Side-chain preferences of a minibinder against N-alpha-acetyltransferase 40

The target was N-alpha-acetyltransferase 40 from Araneoidea, possibly a single domain of the protein. Its site combined an exposed strand edge with a neighbouring, largely hydrophobic helical surface bordered by lysines.

Target sequence: MESFYNKSDWGWEDNFKLKELTDKDARFLIVRDSTDKIVGFSHFRFDMESNYPILYCYELQIENAIQRKGVGKHLMSILTLIAYKFKLVKILLTVFKDNTAGLNFYRNSLHFGRDESCPYDEEGKCYLILRKSIDKAEISNIKC

Starting 63-residue minibinder: MDELLVELFEAIVEVFSSDDDYEVVEVYVGDDDDVLIATVTVRRRDGDGDTWRIQLVDRPPPR

A model of the two together, with the target as the first chain:
Amino acid sequence: MESFYNKSDWGWEDNFKLKELTDKDARFLIVRDSTDKIVGFSHFRFDMESNYPILYCYELQIENAIQRKGVGKHLMSILTLIAYKFKLVKILLTVFKDNTAGLNFYRNSLHFGRDESCPYDEEGKCYLILRKSIDKAEISNIKC
Amino acid sequence: MDELLVELFEAIVEVFSSDDDYEVVEVYVGDDDDVLIATVTVRRRDGDGDTWRIQLVDRPPPR
Repeated sequence: MESFYNKSDWGWEDNFKLKELTDKDARFLIVRDSTDKIVGFSHFRFDMESNYPILYCYELQIENAIQRKGVGKHLMSILTLIAYKFKLVKILLTVFKDNTAGLNFYRNSLHFGRDESCPYDEEGKCYLILRKSIDKAEISNIKC
Repeated sequence: MDELLVELFEAIVEVFSSDDDYEVVEVYVGDDDDVLIATVTVRRRDGDGDTWRIQLVDRPPPR
């Protein structure tokens, strides 16, 4: 796993990661191959945004060797169905603008769009906030 | 078994059961040292019988 956790320039980034990992609301989907090696994962949480219940996907990491096997799409389908079962209104995530592979994956393969909370002026921020709204059409597409 | 954990593990099973390329071969749901774990083992139908395990881990409160 080449980018299991992003490190920042901040010396206390490890303290933020430790706090997030010990948060009782943190949940993980972990994918292991037949040798018990972790080949992908997602970190997600249930949260409230302006009184609306949401699922926030903090991380989605898939090893390059298996990316073309659809594992990332399967993980997001799991999160989407979870959000539907719990009557959440959307899935939110934040992605850096320079993460070209991630942007292509979320926007073109998973059909995420910009969320209302996403910064308007891309020149002022290094990230986008993307959303996937939860409705019956999204659930039907999972079965395809 | 926690109702939340059940719904989460069922989502894993539903996604892979609806994919014709996969077979769900084992499901485990348990509680190990205050960590809630659900594991769904799937096998690709068109591969060499390779299996993957999809684990849901619910993080417990700090001690």

The binder's first helix lay against target H74, I78, L81, I82, K85 and F86, while its third strand paired with the target backbone from F28 to S34. Each mutant was made from the current lead and compared with it. No binding was measured, and all structures and outcomes here were computed.

The first mutant combined L8→M, S18→A and R53→D. In the binder helix, L8 had touched target I82 and S18 had grazed K143, while R53 in the third strand lay near target R32 and formed a salt bridge with D36. The edits were predicted to boost binding and were kept. M8 reached target R27, F44, F46 and F86 as well as I82, and A18 rested on K143. D53 retained the backbone bond to target R32 but now faced a like charge in D36. Flexible methionine plausibly filled the aromatic pocket better, although its contribution was not isolated.

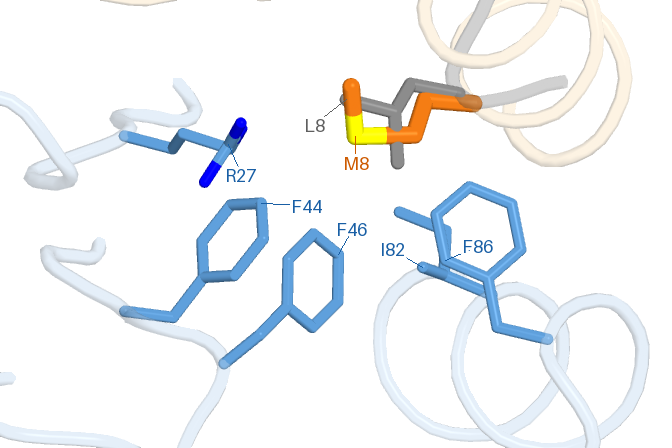
L8→M near target R27, F44, F46, I82 and F86, with the old side chain gray, the new one orange and target residues blue. Only one of the repeated predictions is pictured each time, with dashes for its possible hydrogen bonds; only those that persist from model to model count as bonds in the text.

Next came I12→V, T51→V and W52→F. Binder I12 had contacted target L29 and I78, T51 had paired with the S34 backbone, and W52 had covered target V31, D33, V39, I66 and K69. Predicted binding hardly moved, and the current lead stayed. The smaller residues at 12 and 52 lost target L29 and K69, perhaps offset by new K69 contacts from binder Y22, R44 and D50.

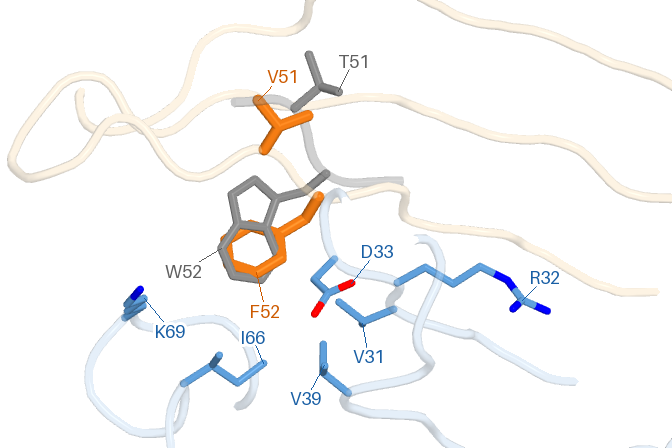
W52→F and T51→V near target V31, R32, D33, V39, I66 and K69.

Y22→F, D58→V and R59→P replaced a tyrosine lying against target H74, an aspartate bridged to target R27 and an arginine near that same positive charge. The modelled interaction was about as strong, so none was retained. F22 added target V71. Removing both an attraction and a repulsion at target R27 may have had little net effect.

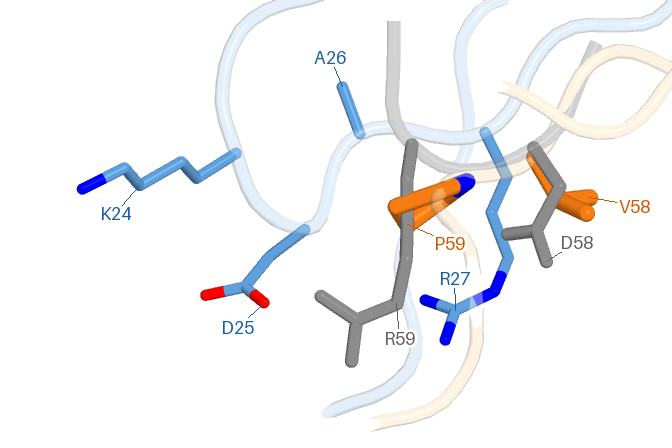
R59→P and D58→V near target K24, D25, A26 and R27.

R59→P was then paired with D19→S, at a loop position hydrogen-bonded to target H74. This mutant was a better predicted binder and became the current lead. S19 kept the bond, P59 only brushed target A26, and binder D20 and Y22 gained hydrogen bonds to the target backbone at C144 and K69. Relieving repulsion from target R27 while keeping binder D58 may have helped, as may the serine.

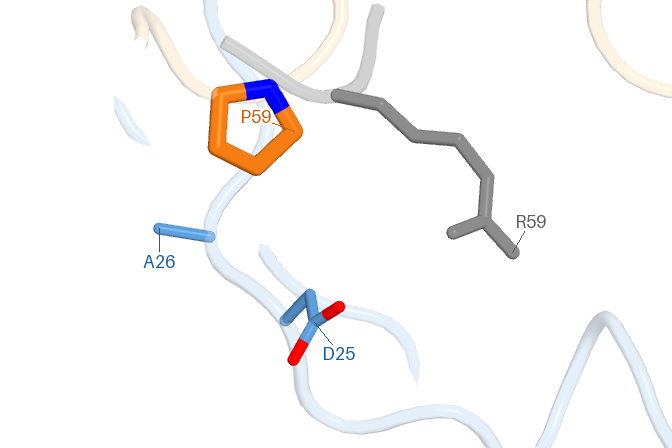
R59→P near target D25 and A26, with the old binder laid onto the new pose.

Another mutant carried L4→A, R44→V and T51→V. Helical L4 had contacted target E20, F46 and F86, second-strand R44 had hydrogen-bonded to the target K69 backbone, and T51 had skimmed target D33 and S34. The set was predicted to destabilize the complex severely and was discarded. The binder shifted, A4 had no lasting contact and V44 met target H74. Losing two separate supports together probably loosened the pose.

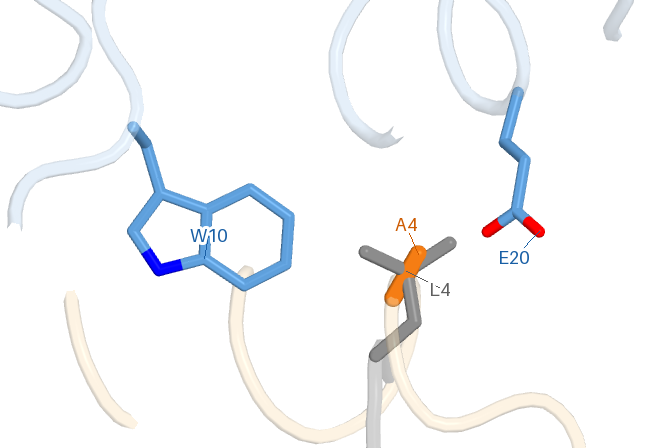
L4→A near target W10 and E20, with the old binder laid onto the new pose.

I12→V, T51→V and I54→V placed valines where the binder had touched target L29 and I78, skimmed D33 and S34, and rested on V31, respectively. Predicted binding was essentially unchanged, as was the current lead. V12 lost target L29 and V54 made only glancing contacts, suggesting that neither isoleucine's extra carbon was essential.

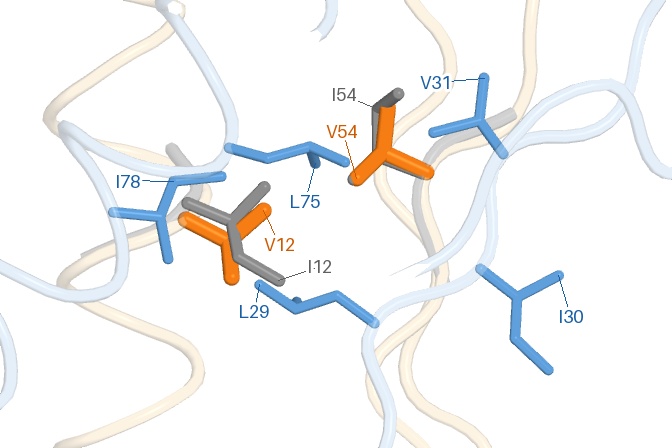
I54→V and I12→V near target L29, I30, V31, L75 and I78.

E7→D and G30→V were next combined with T51→V. Binder E7 had formed a salt bridge with target K17 and touched F86, whereas G30 had no stable contact and T51 only faint ones. The modelled interaction got stronger, and all three edits were carried forward. D7 kept only target F86, while binder D50 gained a salt bridge to K69 and binder W52 reached V71. Neither valine made a firm contact, so the benefit may have been indirect, perhaps reflecting valine's preference for strands.

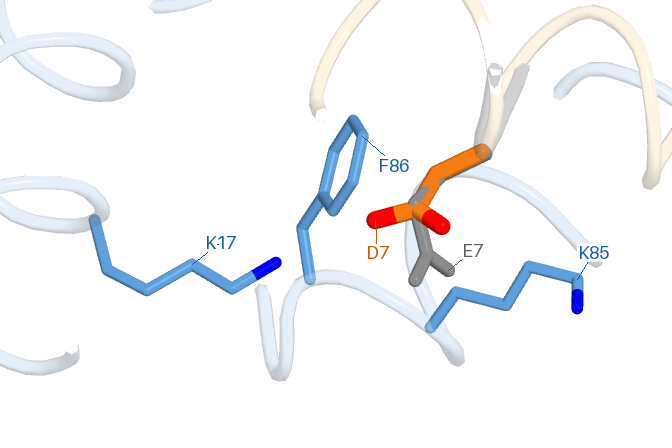
E7→D near target K17, K85 and F86.

I12→V, W52→F and P62→H altered the binder's contact with target L29 and I78, its cover over V31, D33, V39, I66 and V71, and a loop residue with no regular partner. By the model, binding was about equally likely, and the current lead stood. V12 lost target L29, F52 lost target V71, and H62 remained free. The lost contacts appeared dispensable.

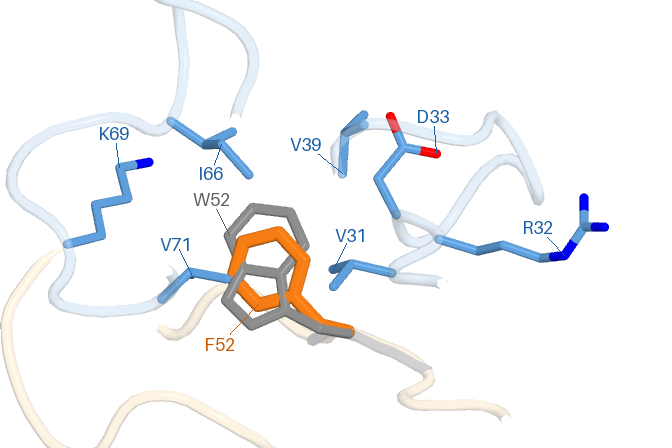
W52→F near target V31, D33, V39, I66 and V71.

W52→F with I54→V shrank two third-strand residues that both touched target V31. The result was a comparable predicted binder and was not adopted. F52 retained its partners except target V71, and V54 only grazed its neighbours. The strand's backbone pairing may have made smaller side chains tolerable.

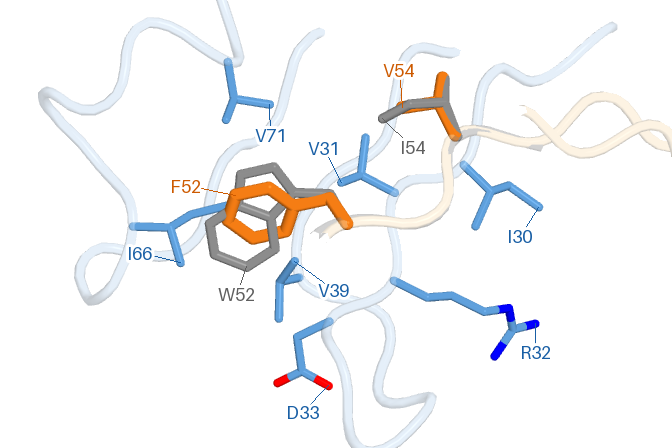
W52→F and I54→V near target I30, V31, D33, V39, I66 and V71.

L4→A and E26→D changed the leucine against target E20 and F86 and a first-strand residue outside the interface. Predicted stability held level, leaving the current lead in place. A4 still reached target F86, and D26 found no partner. Since L4→A and T51→V had now each been tolerated, their earlier large loss with R44→V pointed to that edit or to the combination.

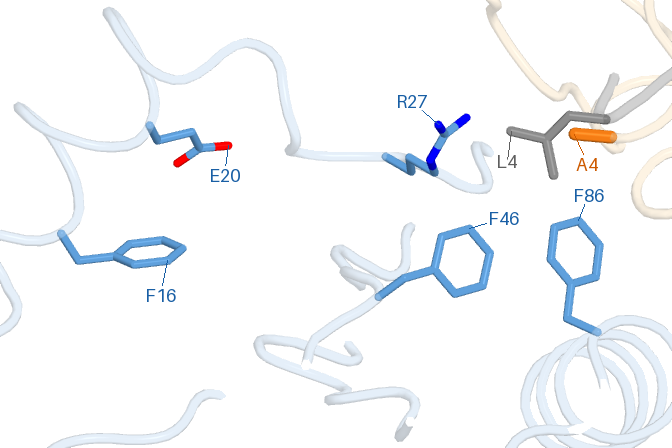
L4→A near target F16, E20, R27, F46 and F86.

W52→F and P62→H revisited the tryptophan over the target V31 patch and the unengaged loop proline. The model showed no real change in binding, and neither edit was kept. F52 preserved all of tryptophan's partners and H62 gained none, suggesting that a single aromatic ring sufficed at position 52.

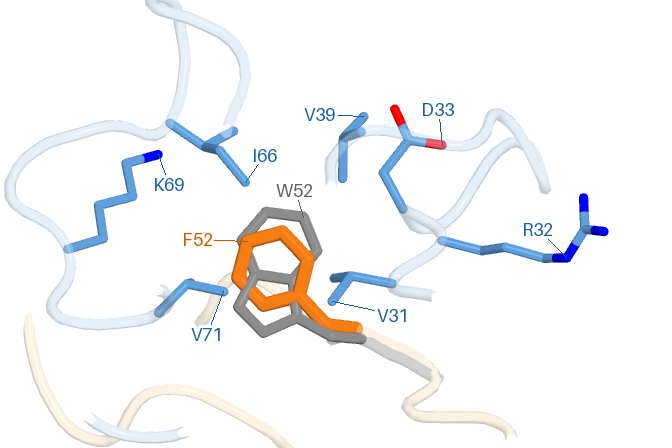
W52→F beside target V31, D33, V39, I66 and V71.

L4→I, Y22→L and Q55→K followed. Binder L4 had touched target E20 and F86, Y22 had engaged target H74 and the K69 backbone, and Q55 had hydrogen-bonded to target I30 and R32. The edits were predicted to diminish binding and were dropped. I4 added target L21, but L22 lost the K69 bond, K55 lost the R32 bond, and binder W52 left target V39 and I66. The missing hydrogen bonds and a lysine placed beside arginine were plausible causes.

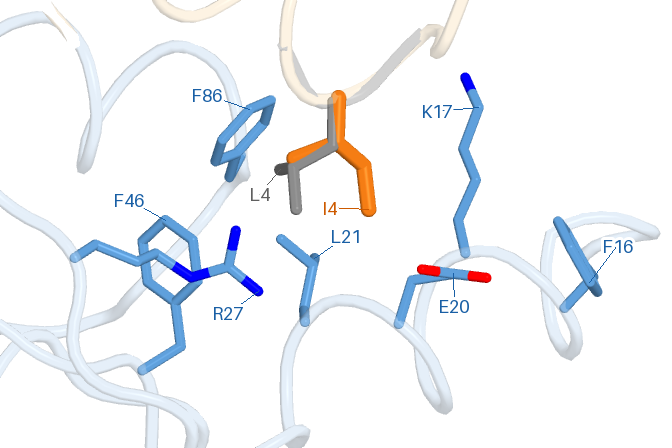
L4→I near target E20, L21, F46 and F86.

A11→W and V15→Q changed the helix face, where A11 had sat against target L81 and K85, and V15 against target S77 and I78. This was a far poorer predicted binder and was rejected. W11 contacted target L81, Y84 and K85, and Q15 moved to L81. The pose shifted, and binder E10 lost its salt bridge to target K85. A bulky ring, a polar group on a hydrophobic surface, or both probably unseated the helix.

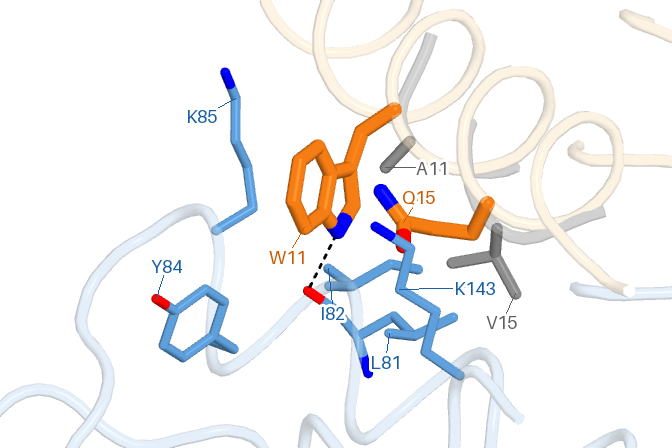
A11→W and V15→Q near target L81, I82, Y84, K85 and K143, with the old binder laid onto the new pose.

The next mutant joined L4→A, at the contact with target E20 and F86, to A11→F and E14→K, whose original residues had both met target L81 and K85. The modelled interaction weakened, so the current lead remained. A4 touched target L21 and F11 added target I82, but binder positions 10 and 14 lost their salt bridges to K85, as did D50 to target K69. Charge reversal and crowding at position 11 could each have contributed.

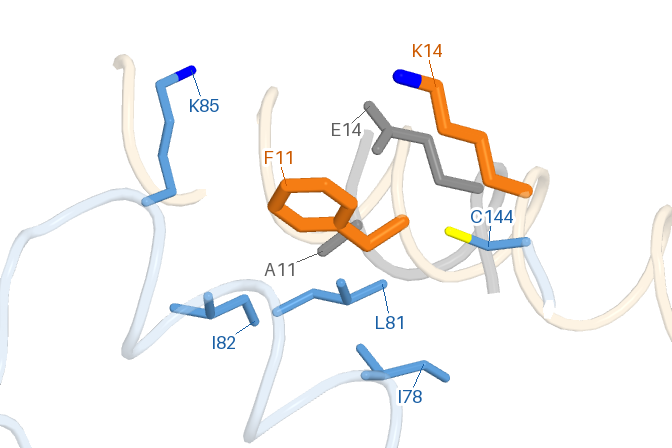
A11→F and E14→K near target I78, L81, I82, K85 and C144.

E3→R, L4→T and D21→Y replaced a free helical glutamate, the leucine on target E20 and F86, and a loop aspartate grazing target H74. Predicted binding stayed similar, and the edits were set aside. R3 found no partner, T4 kept target F86 and Y21 reached target C144. These positions seemed peripheral enough to accept varied chemistry.

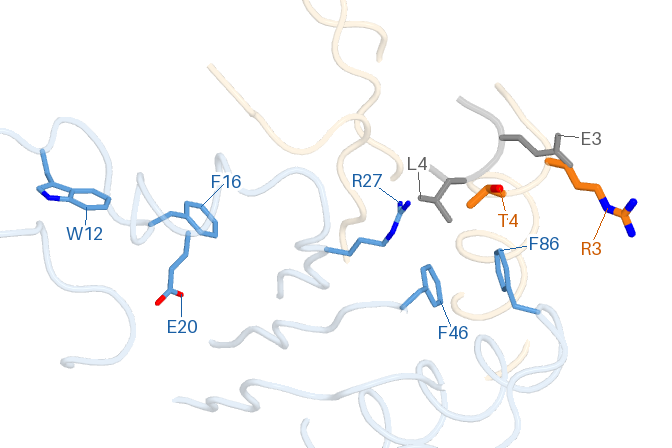
L4→T and E3→R near target W12, F16, E20, R27, F46 and F86.

D50→Q, V51→F and P61→L affected the salt bridge to target K69, a light contact with target R32 to S34, and an unengaged loop position. The complex was predicted to be about as stable, and the current lead was retained. Q50 lost the bridge, while F51 met target S34 and L61 met target F28, possibly in compensation.

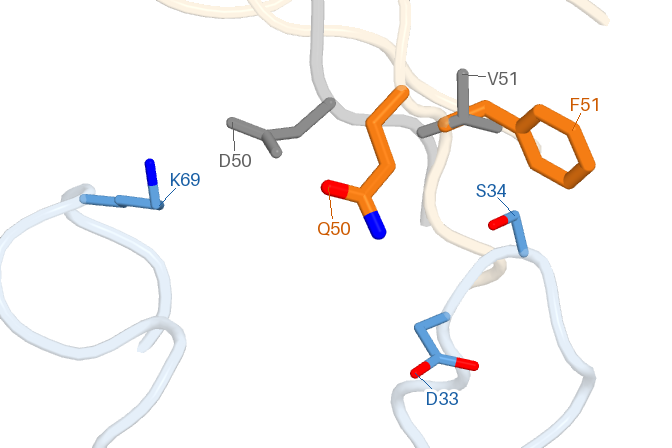
V51→F and D50→Q near target D33, S34 and K69.

L4→A, Y22→F and W52→F trimmed residues contacting target E20 and F86, K69 and H74, and the V31 patch, respectively. The mutant was about as likely to bind, by the model, and was not taken forward. A4 held target F86 and F52 kept the whole patch. F22 stayed on target H74 without the K69 hydrogen bond, implying that this bond alone mattered little.

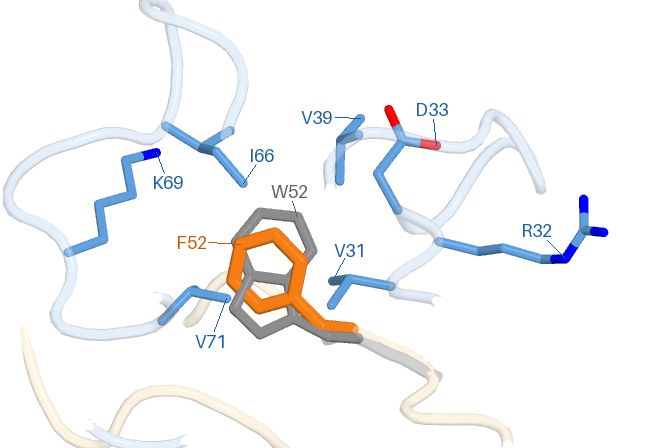
W52→F among target V31, D33, V39, I66 and V71.

I12→V and W52→F were also tested as a pair, at the contacts with target L29 and I78 and with the V31 patch. Predicted binding was again much the same, and neither was adopted. Contacts with target L29 and V71 disappeared, but the remaining hydrophobic packing apparently sufficed.

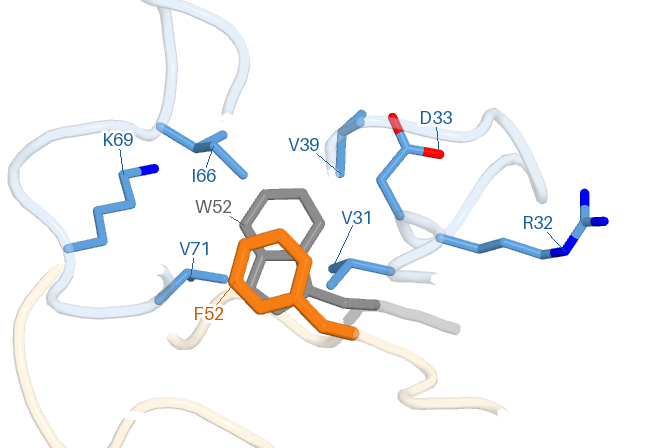
W52→F with target V31, R32, D33, V39, I66, K69 and V71.

The best design carried E7→D, L8→M, S18→A, D19→S, G30→V, T51→V, R53→D and R59→P. It was a far better predicted binder than the start, with a confidently modelled interface.

Final sequence: MDELLVDMFEAIVEVFSASDDYEVVEVYVVDDDDVLIATVTVRRRDGDGDVWDIQLVDPPPPR

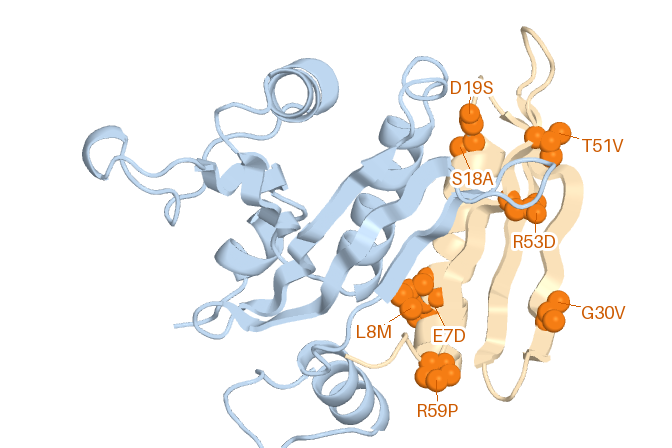
The final complex, with the target pale blue, the binder pale orange and side chains that differ from the start as orange spheres.

Overall, the predictions favored a closely fitting hydrophobic helix: M8 in the pocket of target F44, F46 and F86, small A11 against target L81, and aliphatic residues at 12 and 15 beside binder F16 on target I78. Binder E10 and E14 complemented target K85. The favored third strand paired with the target backbone at I30 and R32, offering tryptophan or phenylalanine at 52, isoleucine or valine at 54, and glutamine at 55. An aromatic residue at binder position 22 suited target H74, and removing arginines near target R27 and R32 accompanied predicted gains. The predictions argued against bulk at binder position 11, a polar residue at 15, lysine at 14 or 55, leucine at 22 and valine in place of R44, although each was tested only alongside other edits.